The target is a helix-turn-helix domain-containing protein from Muribaculaceae. Its binding site spans several helices and the loops beside them, including the N-terminal stretch, and mixes hydrophobic side chains with charged ones.

Target sequence: MRKFKGVAEPLGTGLSHEETLLLLNAGYDVGEIAATKGIKERTVYGHIAGLIRDDKLSDFSSVITREQYLRVMAVAKENPEEMYTILADEMPPGLPGVALAISDYLLRQKDK

The binder is a 66-residue miniprotein with three helices and an acidic tail.

Starting sequence: MSKNERLARKMNAGELGSLISFTIRVAARKGPKELRAAIAEVRELQKIWRRIKAADPDADDDDADQ

Predicted complex (target, then binder):
């Protein structure tokens, strides 16, 4: 993505994100990771979104259900400009951020 | 309260980053006018978000290592 004046780049992933990734790879779900690390599920979802944006995670099947994924795809197609607002009314805190990261990832794949 | 202010109050840093990236990528595929409008919109949202989080630094900290 090109850099634009006045638009801050997201920070890259750090140690806390890498710990979340290790637990995901070991088979832990979001709730288990949150309990293990003593953090909120919303924070775990934030780590996952960052990992997706930084191309460190491309298998999201353990994070989002198939039904949720299909809903994300429908909203991204029909009303991408309202995606966060719509999904925030339907999903746990943090998961709409993951959904946006997945949607952006899929667009990046099309550009390759 | 503006739409951008309501949106900014709901989001943490990770969510904002994802929204910005997706918004710009969608707009870039539409054309240069849409891209310019999206950049202006996300600049305004970032400004509002920074103001809100500076006033309440405990809100929605998704970068916390507990």
């Amino acid at each position: 993505m090109r850099k634009f004046k006045g638009v801050a780049e997201p920070l890259g992933t750090g140690l806390s994100h890498e710990e979340t990734l290790l637990l995901l790879n070991a088979g832990y779900d979001v709730g288990e990771i949150a309990a293990t690390k003593g953090i909120k599920e919303r924070t775990v979802y934030g780590h996952i979104a960052g990992l997706i944006r930084d191309d460190k995670l491309s298998d999201f099947s353990s994070v989002i259900t198939r039904e949720q994924y299909l809903r994300v795809m429908a909203v991204a197609k029909e009303n991408p400009e309202e995606m966060y607002t719509i999904l925030a009314d339907e999903m746990p805190p943090g998961l709409p951020g993951v959904a946006l990261a997945i949607s952006d990832y899929l667009l990046r794949q099309k550009d390759k | 309260m503006s739409k951008n202010e309501r949106l900014a109050r709901k989001m943490n840093a990770g969510e904002l980053g994802s929204l910005i990236s997706f918004t710009i990528r969608v707009a870039a595929r539409k054309g240069p006018k849409e891209l310019r409008a999206a950049i202006a919109e996300v600049r305004e949202l970032q400004k509002i978000w920074r103001r809100i989080k500076a006033a309440d630094p405990d809100a929605d900290d998704d970068d916390a290592d507990q």

Nothing here rests on a binding measurement: every structure and every effect is predicted.

In the starting design, the binder's first helix and the loop after it lie against target Tyr84. Its second helix runs along the target helix that carries Leu100, Asp104 and Leu107, while its third meets the target's N-terminal stretch from Phe4 to Ala8. Each trial alters the incumbent, meaning the best design so far, and its substitutions are carried forward only if the variant ranks higher.

Trial 1 combines Phe22→Asn in the second helix with Arg50→Ala in the third. Against the incumbent, this variant loses on predicted affinity. The binder's Phe22 ring nestles among target Pro80, Met83, Leu100, Ser103, Asp104 and Leu107. Asparagine hydrogen-bonds to Ser103 and the backbone of Asp104, but keeps only the packing against Leu100. Binder Arg50 merely grazes target Ala8, and alanine has no lasting contact. The missing ring is the likelier cause, although the paired substitutions leave that unproven.

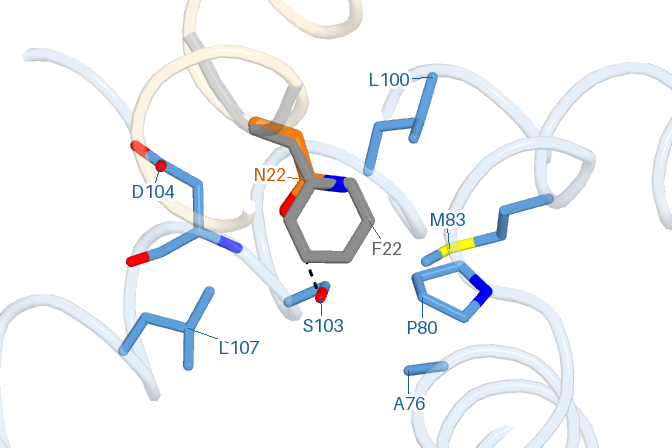
Phe22→Asn beside target Pro80, Met83, Leu100, Ser103, Asp104 and Leu107, with the old side chain in gray, the new one in orange and target residues in blue. Only one of the repeated predictions is pictured each time, with dashes for its possible hydrogen bonds; the text counts only contacts that most of the models share.

Trial 2 makes Lys30→Tyr, toward the end of the second helix. The expected effect on affinity is detrimental. Lysine forms a salt bridge with Glu81 in a target loop, whereas tyrosine finds no stable partner. A neutral ring cannot replace the attraction between opposite charges, which probably accounts for the loss.

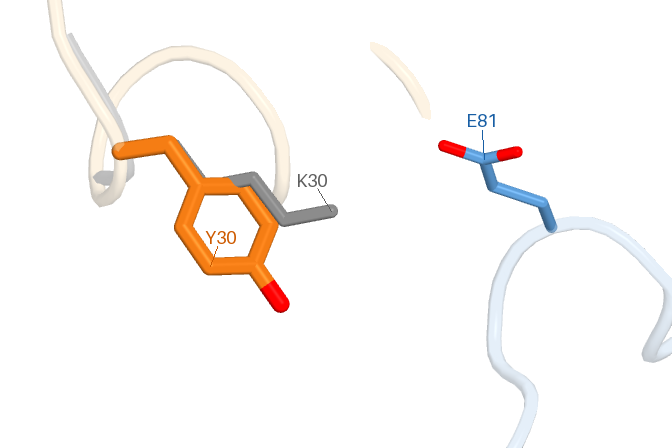
Lys30→Tyr with target Glu81.

Trial 3 pairs Leu19→Tyr in the second helix with Arg43→Gln in the third. With both in place, predicted binding rises, and the variant becomes the incumbent. Tyrosine retains leucine's contact with target Leu100 and also reaches target Tyr84. Glutamine preserves arginine's hydrogen bond to the backbone of target Lys5 and its contact with Gly6, but no longer rests against Lys5. Elsewhere, the backbone of binder Lys10 loses a hydrogen bond to target Tyr84. A larger aromatic side chain bridging two target helices is a plausible source of the gain, but neither substitution is tested alone.

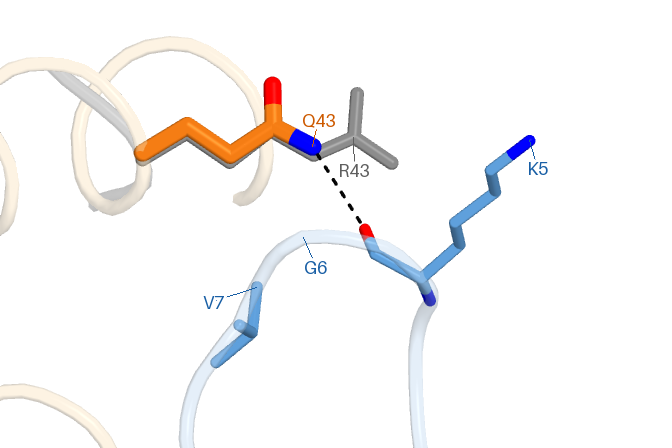
Arg43→Gln with target Lys5, Gly6 and Val7.

Trial 4 applies Phe22→Asn and Arg50→Trp. The variant trails the new incumbent in computed affinity. Asparagine again gives up most of the ring's packing, touching target Leu100 and hydrogen-bonding to Ser103, while tryptophan does not settle on the target. Binder Ser21 also loses its hydrogen bond to target Asp104. New contacts, from binder Ser18 to target Gly97 and from binder Arg25 to target Asp111, apparently cannot compensate.

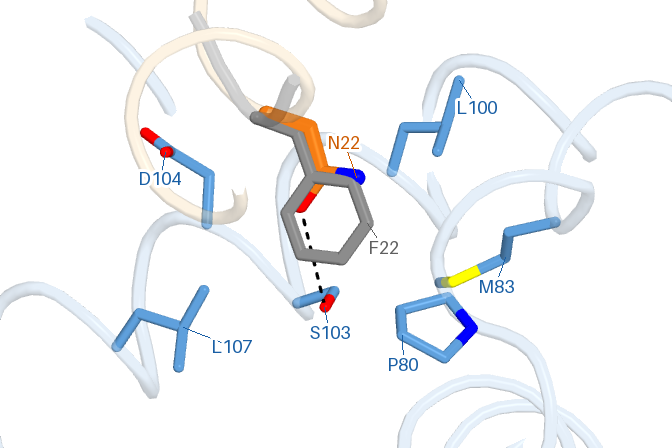
Phe22→Asn among target Pro80, Met83, Leu100, Ser103, Asp104 and Leu107.

Trial 5 takes Arg50→Trp alone. No effect on affinity is expected, so the incumbent stands. The glancing contact with target Ala8 disappears, as does the packing of binder Ile24 on target Met1 and of binder Gln46 on target Ala8. This separates the previous pair: since tryptophan is tolerated by itself, the loss in trial 4 points to Phe22→Asn.

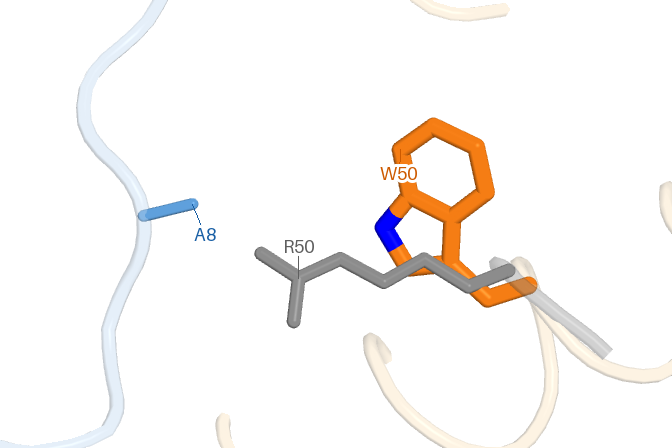
Arg50→Trp with target Ala8.

Trial 6 makes Gln43→Lys. With lysine in place, modelled binding stays level. The hydrogen bond to the backbone of target Lys5 goes, but the side chain now lies against Val7 as well as Gly6, and binder Ser18 gains a hydrogen bond to the backbone of target Gly97. These changes may offset one another, or each may matter little.

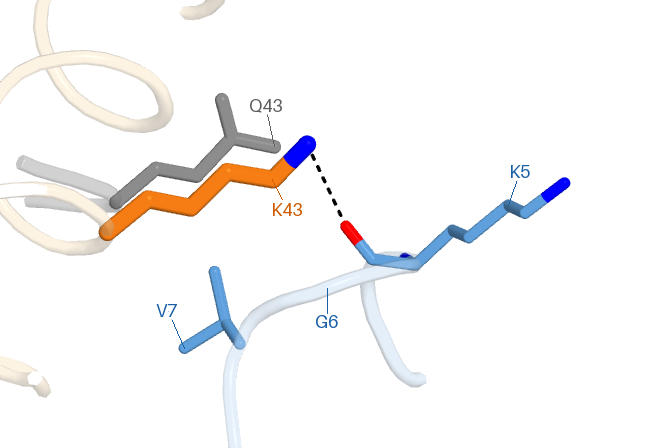
Gln43→Lys with target Lys5, Gly6 and Val7.

Trial 7 introduces Gln46→Glu, about a turn farther along the third helix. Against the incumbent, the variant ties on predicted affinity. Glutamine touches target Val7 and Ala8 and hydrogen-bonds to the Ala8 backbone. Glutamate, similar in shape but charged and lacking the amide donor, holds none of these contacts. The tie suggests that they contribute little, a reminder that a contact in a model need not be an important one.

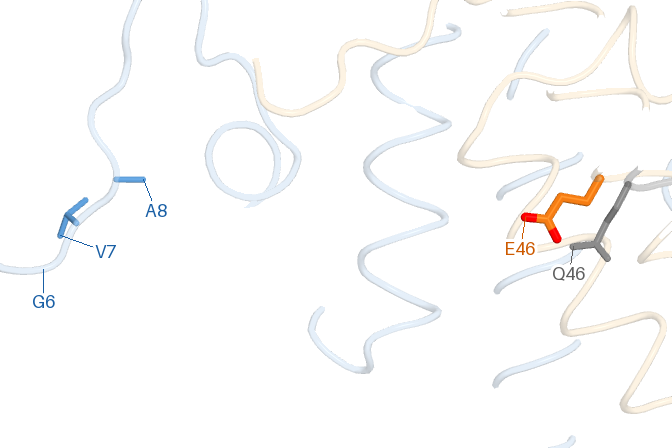
Gln46→Glu with target Gly6, Val7 and Ala8.

Trial 8 makes Ile24→Val in the second helix. The computed effect on affinity is neutral. Isoleucine touches target Met1 and Phe4, while valine, one carbon smaller, reaches only Phe4. Binder Ile39 meanwhile picks up a contact with target Val7 as binder Gln46 loses one. Either branched hydrophobic residue seems adequate beside the target's ring.

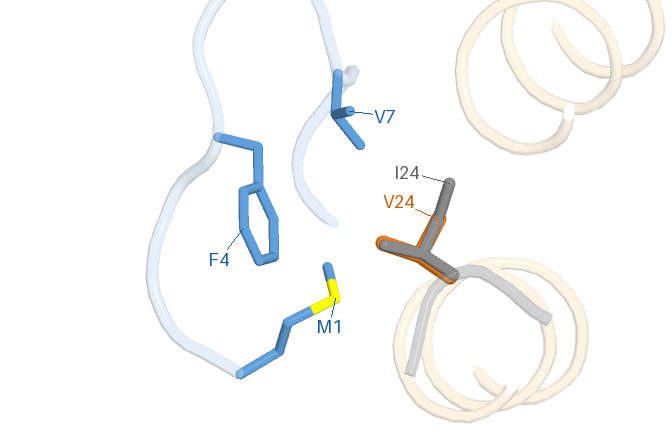
Ile24→Val with target Met1, Phe4 and Val7.

Trial 9 tests Phe22→Tyr. With tyrosine in place, predicted binding holds steady. The ring keeps all of phenylalanine's packing partners and adds a hydrogen bond to the backbone of target Pro80, though binder Val26 loses touch with that proline. Set beside the asparagine variants, this suggests that the aromatic ring is what matters, with the hydroxyl bringing no net benefit. The incumbent keeps phenylalanine.

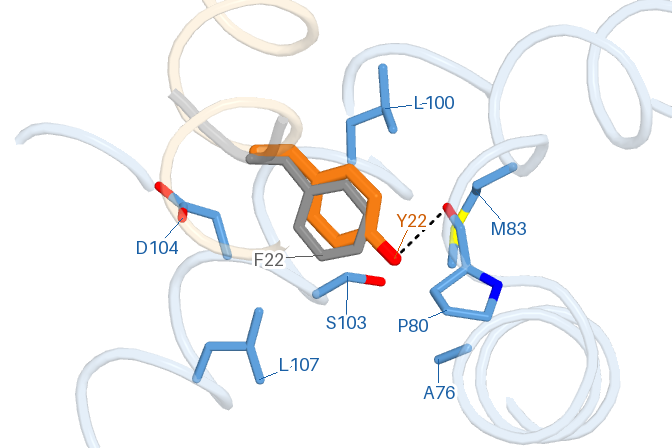
Phe22→Tyr among target Pro80, Met83, Leu100, Ser103, Asp104 and Leu107.

Trial 10 combines Phe22→Val with Asp63→Glu in the tail. The variant loses to the incumbent on modelled affinity. Valine touches target Leu100 and Asp104 but falls short of Pro80, Met83, Ser103 and Leu107. Either acid at binder position 63 only brushes target Leu11, although nearby binder Asp65 loses its hold on target Ser16. The substitutions are not separated, but the likeliest reading is that position 22 needs size as well as hydrophobicity.

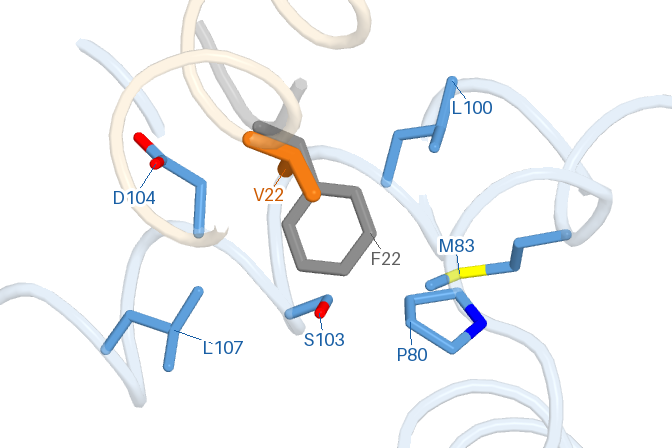
Phe22→Val among target Pro80, Met83, Leu100, Ser103, Asp104 and Leu107.

Trial 11 places Gln66→Ser at the binder's C-terminus. No change in affinity is expected. Neither residue makes a persistent contact with the target, so exchanging one polar side chain for another here has little to act on.

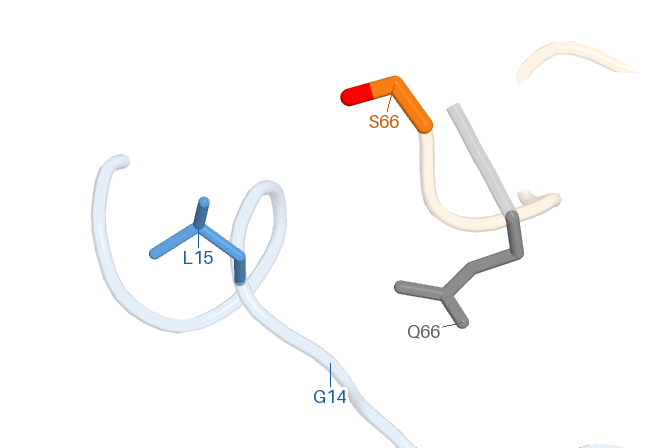
Gln66→Ser with target Gly14 and Leu15.

Trial 12 makes Glu15→Asp near the start of the second helix. With aspartate in place, computed binding rises, and the substitution joins Tyr19 and Gln43 in the incumbent. The shorter acid keeps the salt bridge to target Arg42, along with the hydrogen bond and packing with target Tyr84, and adds a hydrogen bond to the backbone of target Gly97. Binder Ser18 also engages that glycine, and binder Asp65 comes against target His17. Aspartate may allow a closer fit, and with one fewer rotatable bond it has less freedom to lose on binding.

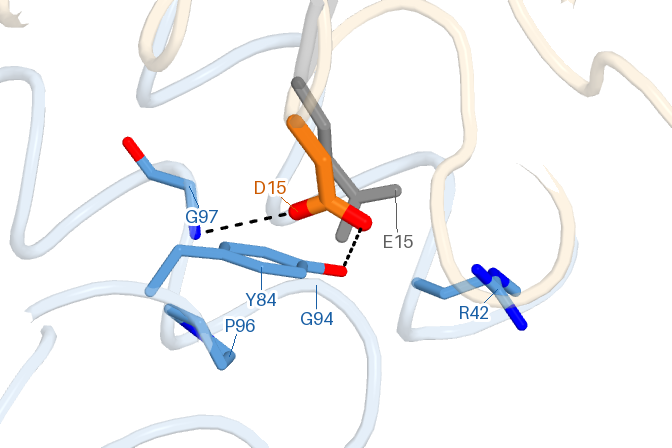
Glu15→Asp with target Arg42, Tyr84, Gly94, Pro96 and Gly97.

Trial 13 introduces Ser21→Asp in the middle of the second helix. The variant draws level with the incumbent on predicted affinity. Serine hydrogen-bonds to target Asp104. Aspartate instead lies against target Arg53 and forms a salt bridge with it, but its negative charge remains close to that of Asp104. Attraction and repulsion plausibly cancel, and serine stays.

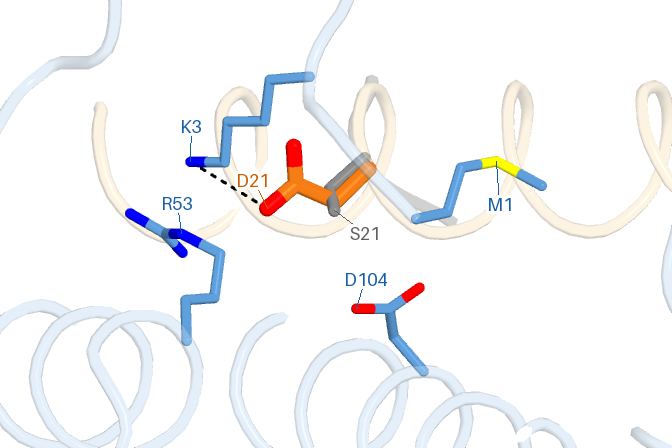
Ser21→Asp with target Met1, Lys3, Arg53 and Asp104.

Trial 14 makes Lys10→Ile in the first helix. The predicted effect on affinity is severely detrimental. In the incumbent, Lys10 hydrogen-bonds through its backbone to target Arg42 and Tyr84. The variant cannot be placed reliably on the target, so there are no new contacts to compare. A β-branched side chain might disturb the local backbone, or the lost charge might matter, but the contacts do not establish a cause.

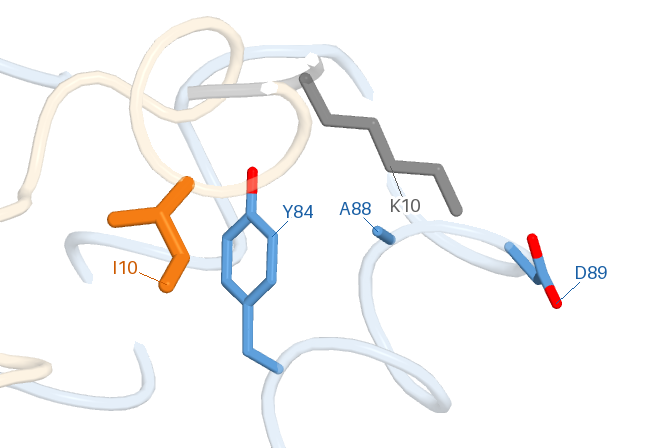
Lys10→Ile, with the variant laid onto the earlier design's pose, beside target Tyr84, Ala88 and Asp89.

Trial 15 tests Gly14→Ser at the start of the second helix. With serine in place, modelled binding strengthens, and this variant becomes the incumbent. Glycine offers only a backbone hydrogen bond to target Arg53. Serine keeps it, adds a side-chain hydrogen bond to the same arginine, and both touches target Gly46 and bonds to its backbone. The target's glycine probably leaves room for a small polar group. That appears to outweigh the contacts lost between binder Asn12 and target Arg42, and between binder Asp15 and Ser18 and target Gly97.

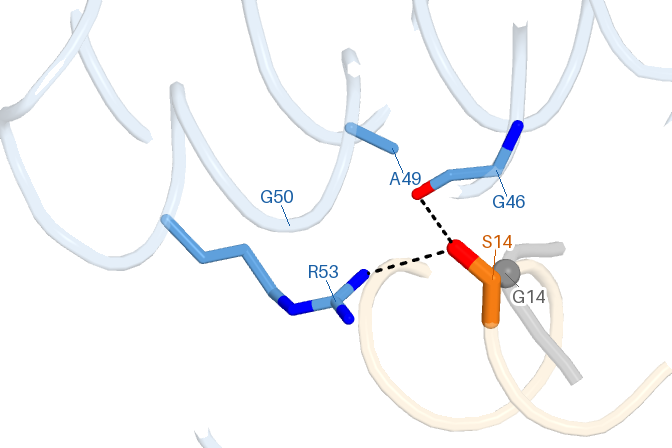
Gly14→Ser with target Gly46, Ala49, Gly50 and Arg53.

Trial 16 puts Ala64→Asp in the tail. Against the incumbent, the variant ties on computed affinity. Alanine scarcely reaches target Thr43, whereas aspartate hydrogen-bonds to target Ser16 and His47 and rests against the histidine. The added contacts bring no evident reward, perhaps because ordering a tail and stripping water from a charge cost as much as the bonds return.

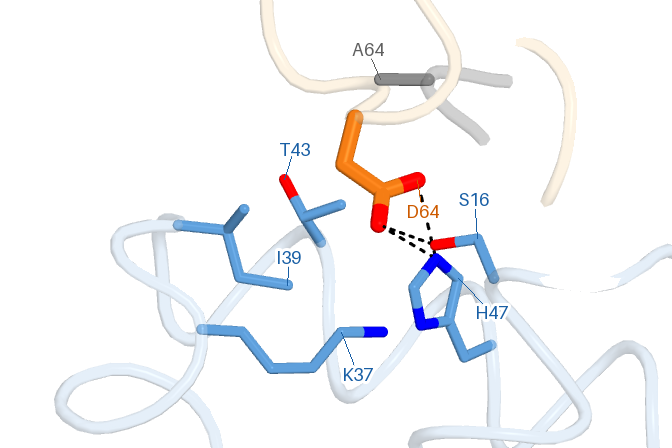
Ala64→Asp with target Ser16, Thr43 and His47.

Trial 17 makes Met11→Glu in the loop between the first two helices. The expected effect on affinity is a large loss. Methionine lies against target Tyr84, and the glutamate variant yields no trustworthy bound arrangement. Any explanation therefore rests on the old contact alone: a carboxylate is costly to bury and is probably a poor replacement for a flexible, nonpolar side chain beside an aromatic ring.

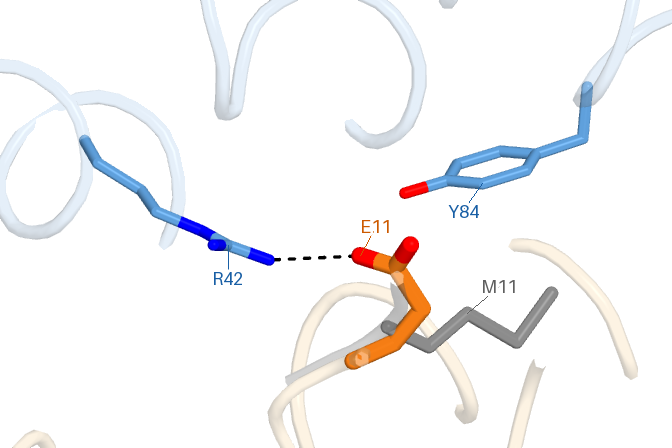
Met11→Glu with target Arg42 and Tyr84.

Trial 18 pairs Gln43→Arg with Ala64→Leu. With both in place, predicted binding stays level. Arginine makes the same hydrogen bond to the target Lys5 backbone and the same Gly6 contact as glutamine. Leucine finds no lasting partner, and binder Asp65 stops packing against target Ser16. That arginine can return without evident cost hints that Leu19→Tyr drove the gain in trial 3, although the accompanying substitution and the changed background prevent a clean comparison.

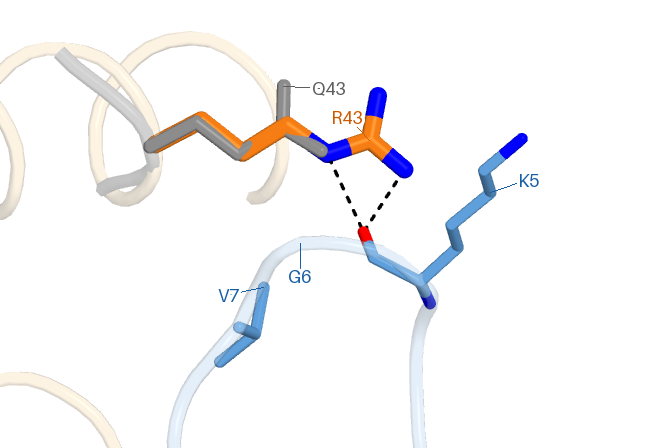
Gln43→Arg with target Lys5, Gly6 and Val7.

Trial 19 makes Ile39→Leu in the third helix. The variant matches the incumbent on modelled affinity and is not adopted. Both isomers sit against target Phe4, which suggests that this contact is insensitive to where the hydrophobic side chain branches.

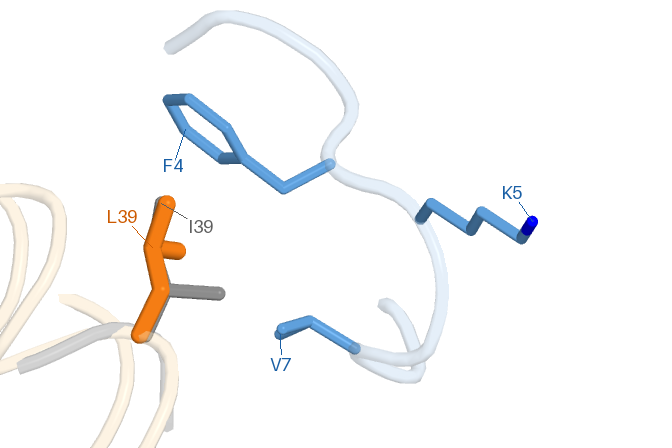
Ile39→Leu with target Phe4, Lys5 and Val7.

The best design overall is the incumbent from trial 15, carrying Gly14→Ser, Glu15→Asp, Leu19→Tyr and Arg43→Gln. It ranks far above the starting design in predicted binding, and its interface is modelled with confidence.

Final sequence: MSKNERLARKMNASDLGSYISFTIRVAARKGPKELRAAIAEVQELQKIWRRIKAADPDADDDDADQ

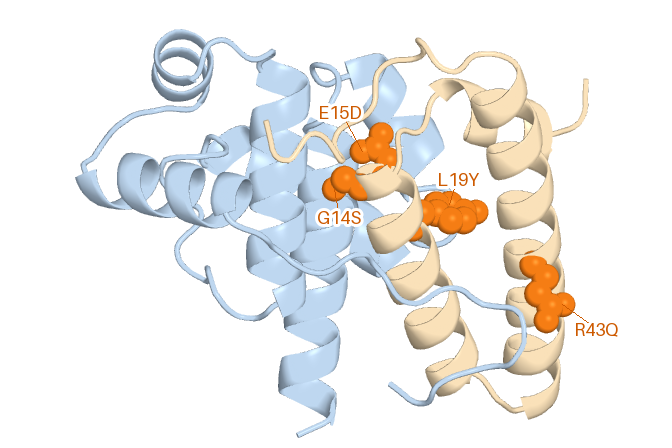
The whole final complex, with the target in pale blue, the binder in pale orange and the side chains that differ from the start as orange spheres.

The predictions favor a binder whose second helix carries the interface. Position 22 calls for an aromatic ring, phenylalanine or tyrosine, broad enough to span the target surface from Pro80 and Met83 to Leu100 and Leu107. Short polar residues suit the start of that helix: serine at 14 toward target Gly46 and Arg53, and aspartate at 15 toward target Arg42 and Tyr84. Tyrosine at 19, favored in combination with glutamine at 43, links target Tyr84 and Leu100, and lysine at 30 complements target Glu81. Just ahead of the helix, the predictions strongly favor keeping binder Lys10 and Met11, though only one replacement is tried for each.

The edges are more forgiving. Binder positions 24 and 39 accept similar aliphatic residues against target Phe4, and the single substitutions at 43, 46, 50, 64 and 66 leave predicted binding about the same, as does an acid at 21, where target Arg53 and Asp104 present opposing charges. What the predictions disfavor is a small side chain at 22, trading the positive charge at 30 for tyrosine and, most sharply, isoleucine at 10 or glutamate at 11, where the binder meets target Tyr84.